A binder at this site on the BLUF domain-containing protein from Rhodospirillales has to solve two chemical problems at once. Across helices, loops and a short stretch of strand, it must cover nonpolar side chains while giving partners to the charged and backbone groups it hides from water.

Target sequence: MFTFDTTSDPFLRMSLTGTVTEDDERSYLEALKQLSERQSPFGLISIIDIESGEVTHETRRAQNMWFKENRAHLAEVCFGLVRVRPKIDPEESDEAFIRAMPFPTRRVAREEDVLPILRDWLELYDNKRGQA

Starting nanobody: QVQLQESGGGLVQPGGSLRLSCAASGTTSGLKFVGWYRQAPGKERELVASIYNNDRTRYAESVEGRFTISRDNVKNTLYLQMNSLKPEDTAMYYCRDIQTGSWGQGTQVTVSS

Every structure and outcome here is a computed prediction, and none is a laboratory measurement. All mutations are in the nanobody, and each candidate is compared with the current lead, initially the starting design.

## Candidate 1: R56→F

R56 in CDR2 forms a salt bridge with target E76 and lies against the like-charged target K128. Phenylalanine is inferior by the score. The candidate cannot be placed reliably, so losing the salt bridge is only a possible cause.

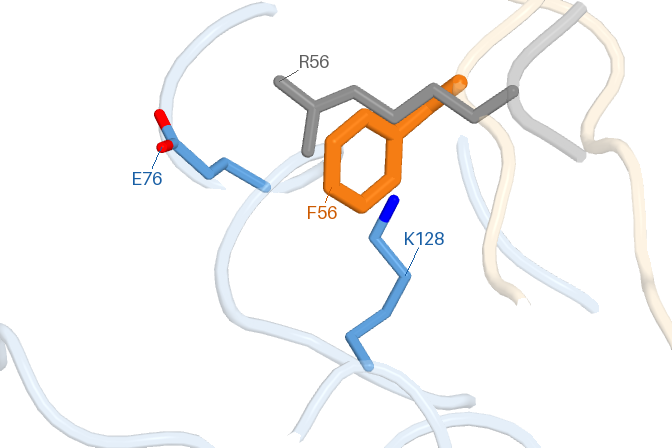
R56→F, with the old side chain gray, the new one orange, and target E76 and K128 blue. Here and below, any dashes link polar atoms that lie close in one sampled model; the text counts only contacts that most of the models share.

## Candidate 2: Y52→I

Y52 in CDR2 rests on target L124 and K128. Isoleucine is strongly favored by the calculation and enters the current lead. It only grazes target L124 and Y125, but neighboring binder N53 now hydrogen-bonds to the backbone of target A75 and C78 and meets target F103. Removing the ring probably lets the loop settle closer.

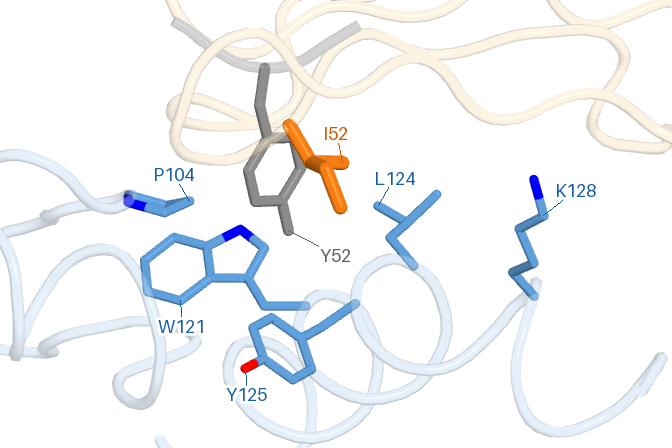
Y52→I with target P104, W121, L124, Y125 and K128.

## Candidate 3: F33→A

F33 in CDR1 covers target P102, F103 and P104. Alanine is predicted to destabilize the complex severely. It reaches only P104, and binder K32 loses its bond to the target R99 backbone. New contacts from binder S29 and R56 apparently cannot offset these losses in this background.

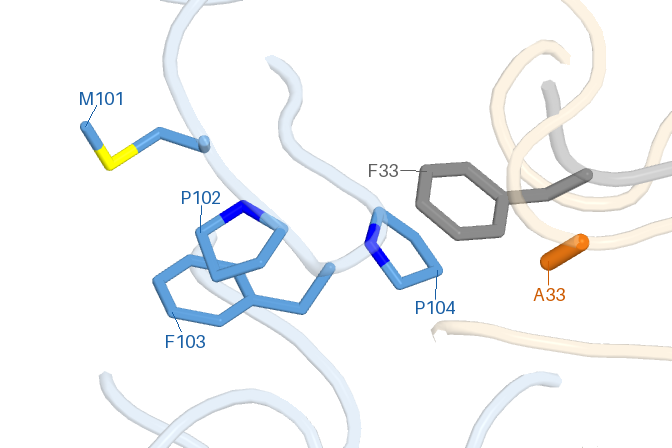
F33→A beside target M101 through P104.

## Candidate 4: K32→N

K32 in CDR1 hydrogen-bonds to the backbone of target R99 and M101. The mutation is predicted to be very harmful. Asparagine merely brushes target R99, and is probably too short to reach the carbonyls that lysine serves.

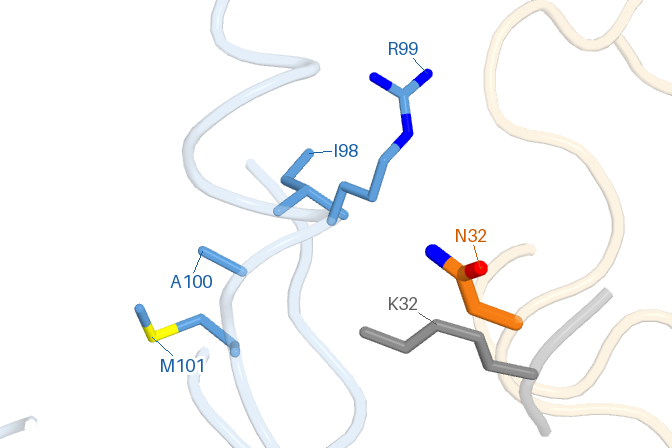
K32→N beside target I98 through M101.

## Candidate 5: Q99→E

Q99 in CDR3 lies against target P104 and T105 and bonds to the T105 backbone. Glutamate is far inferior by the score. It keeps the bond and the P104 contact but loses packing on T105. A partly buried negative charge may add to the cost.

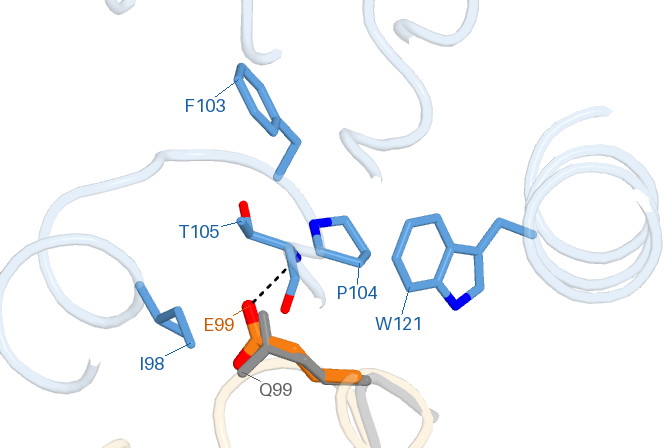
Q99→E with target F103, P104 and T105.

## Candidate 6: N53→S

N53 in CDR2 bonds to the backbone of target A75 and C78 and contacts target A75 and F103. The calculation strongly disfavors serine, which loses these interactions and only skims target P102. The longer amide seems necessary to bridge to the backbone.

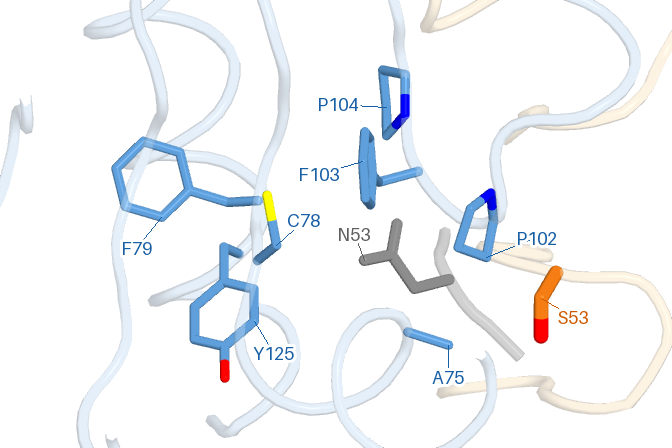
N53→S with target A75, C78, P102 and F103.

## Candidate 7: I98→F

Binder I98 in CDR3 touches target L124, and its backbone hydrogen-bonds to target W121. Phenylalanine is predicted to be harmful. Both interactions survive, but binder Q99 no longer packs against target T105, suggesting that the ring displaces its neighbor.

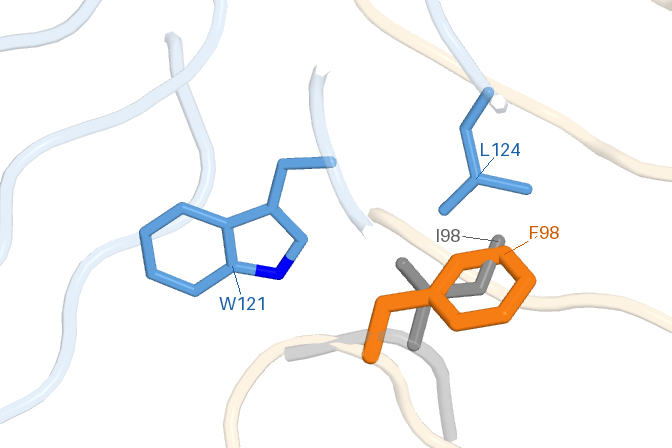
I98→F with target W121 and L124.

## Candidate 8: F33→M

Methionine replaces the CDR1 ring that spans target P102, F103 and P104. This candidate is far inferior by the score. M33 contacts target P104 and L124, while binder K32 trades its backbone bond with target R99 for one with F103. A flexible chain appears to be a poor substitute for the flat ring.

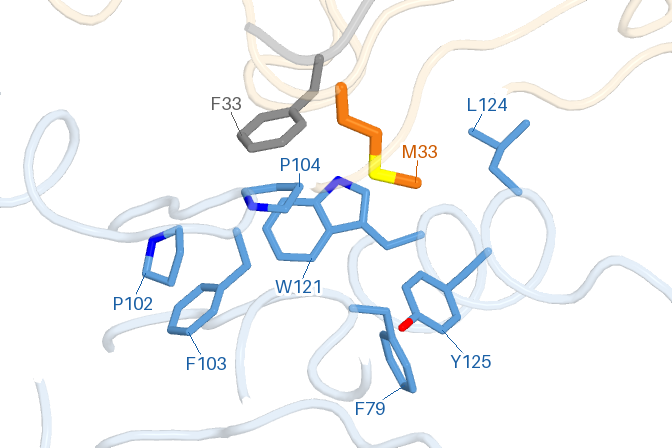
F33→M with target P102, F103, P104 and L124.

## Candidate 9: I52→W

I52 in CDR2 makes only light contact with target L124 and Y125. Tryptophan is predicted to destabilize the complex. It packs against target P104 and L124, but binder N53 loses its bonds to the target backbone and its contact with target F103. Bulk here probably costs the neighbor more than it gains.

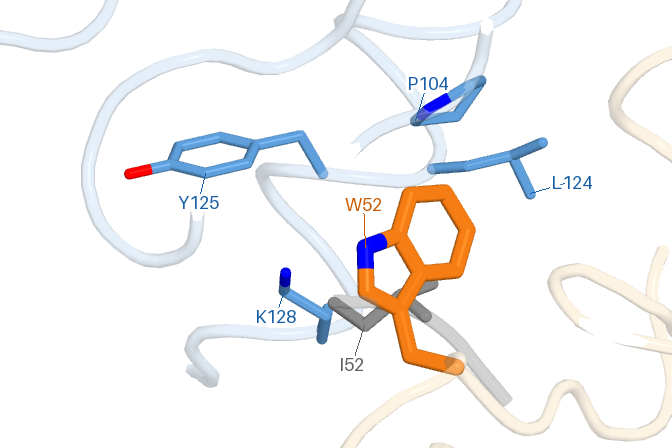
I52→W with target P104, L124, Y125 and K128.

## Candidate 10: F33→A + I98→V

F33 in CDR1 covers target P102 through P104, while binder I98 in CDR3 touches target L124 and bonds through its backbone to target W121. The pair is superior by the score, and both mutations join the current lead.

A33 retains only target P104. V98 keeps the backbone bond and nestles against target D120, W121 and L124. Binder K32 and S50 gain contacts with target P104 and L124 respectively, though binder T28 and K32 lose bonds to target E95 and R99. Since alanine alone is harmful, its effect seems to depend on position 98, perhaps because smaller side chains together let the binder reseat. Valine is not tested alone.

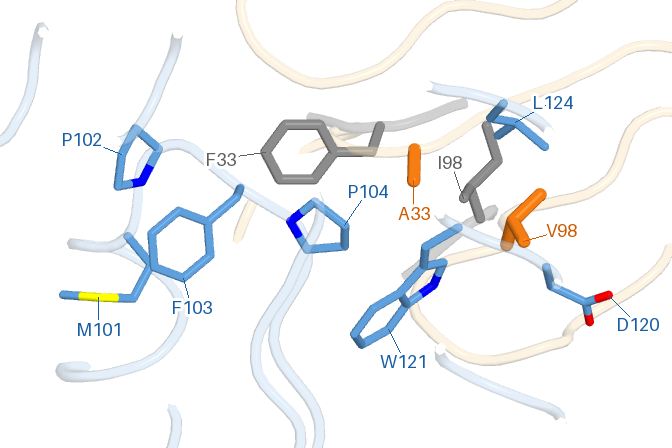
F33→A + I98→V with target P102, F103, P104, D120, W121 and L124.

## Candidate 11: R56→T

R56 in CDR2 now rests on target Y125. Threonine is disfavored by the calculation. It contacts target R129 instead, while binder K32 and I52 lose packing on target P104, and binder S50 on target L124. Arginine's reach may help hold the binder's orientation.

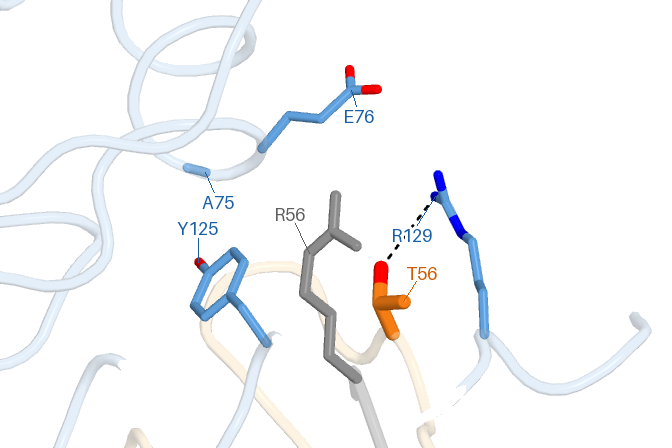
R56→T with target A75, E76, Y125 and R129.

## Candidate 12: V98→N

V98 in CDR3 contacts target D120, W121 and L124, with a backbone bond to W121. Asparagine is predicted to stabilize the complex and is carried forward. It keeps the W121 bond and L124 contact and adds a hydrogen bond to target D120, while binder K32 regains the target R99 backbone. An amide likely suits the nearby carboxylate better than methyl groups do.

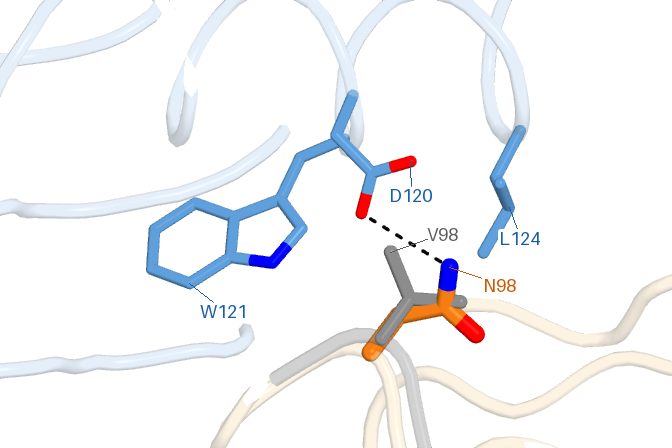
V98→N with target D120, W121 and L124.

## Candidate 13: R58→L

R58 in CDR2 hydrogen-bonds to the backbone of target E123. Leucine is strongly disfavored by the calculation, and no trustworthy binding geometry emerges. Its side chain cannot donate that bond, a plausible but unconfirmed explanation.

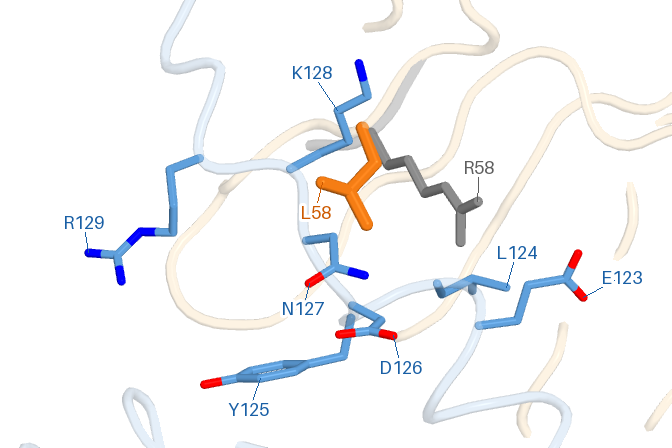
R58→L laid onto the earlier design's pose, with target E123 through R129.

## Candidate 14: T28→S

T28 in CDR1 touches and hydrogen-bonds to target E95, and its backbone bonds to target R99. Serine is predicted to be harmless but brings no clear gain, so threonine stays. Both bonds persist without the E95 packing, suggesting that the methyl group matters little.

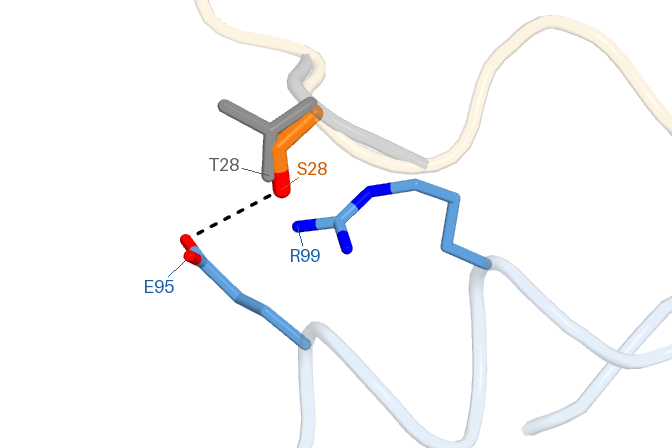
T28→S with target E95 and R99.

## Candidate 15: I52→Y

I52 in CDR2 now sits among target P104, W121, L124 and Y125. Restoring tyrosine is predicted to be very harmful. It bonds to the backbone of target F79 and W121, but binder N53 loses its bond to target A75, and binder K32 its bond to target R99. Again, an aromatic ring seems to disturb other anchors.

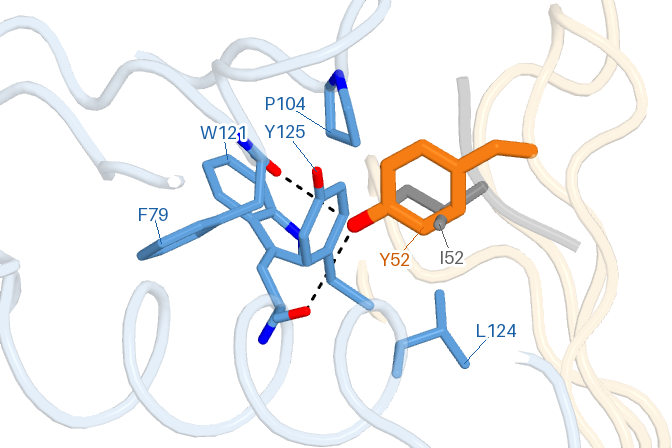
I52→Y with target F79, P104, W121, L124 and Y125.

## Candidate 16: Q99→H

Q99 in CDR3 still contacts target P104 and T105 and bonds to the T105 backbone. Histidine is predicted to destabilize the complex greatly. Like glutamate, it keeps the bond but loses T105 packing, and binder R58 also loses its bond to target E123. Glutamine's flexible, neutral amide probably fits this strand better than either replacement.

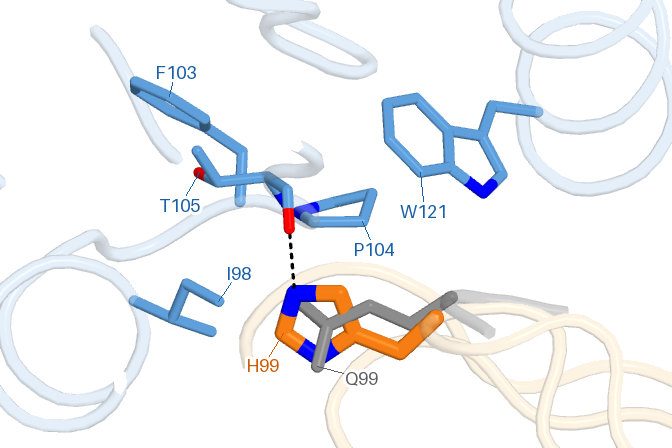
Q99→H with target F103, P104 and T105.

## Candidate 17: N54→Q

N54 in CDR2 lies at the limit of contact with target A75. Glutamine is about equal by the score and is not kept. It only grazes target A75 and P102, consistent with a peripheral position.

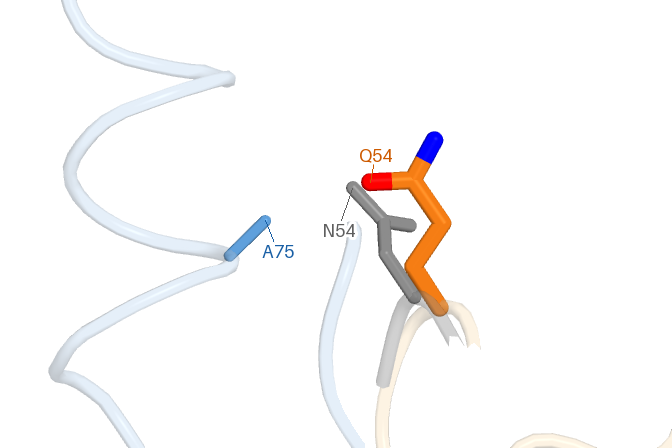
N54→Q beside target A75.

## Final design

The best design carries F33→A + Y52→I + I98→N. It is far superior to the start by the score, and its interface is predicted with confidence.

Final sequence: QVQLQESGGGLVQPGGSLRLSCAASGTTSGLKAVGWYRQAPGKERELVASIINNDRTRYAESVEGRFTISRDNVKNTLYLQMNSLKPEDTAMYYCRDNQTGSWGQGTQVTVSS

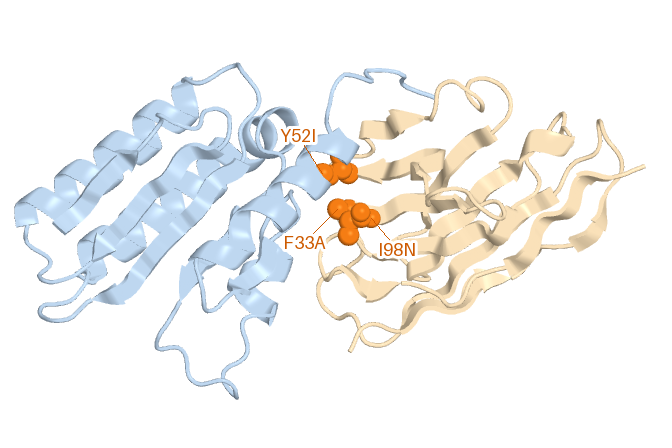
The final complex, with the target pale blue, the binder pale orange and the side chains that differ from the start as orange spheres.

## What the target wants

The predictions favor polar side chains that reach the target's backbone: binder K32 to target I98, R99 and M101, binder N53 to target A75 and C78, binder R56 and R58 to target Y125 and E123, and binder Q99 to target T105. Target D120 is best served by an amide at binder position 98, alongside a salt bridge from binder R96.

For the nonpolar patch of target P104, W121, L124 and Y125, they favor a compact, branched side chain at binder position 52. Alanine at binder position 33 is favored only in the company of a smaller residue at 98. Binder position 28 accepts either small hydroxyl residue, and 54 either amide.

The calculations argue against aromatic rings at binder positions 52, 56 and 98, methionine at 33, glutamate or histidine at 99, and shortening the backbone-reading side chains at 32, 53, 56 and 58.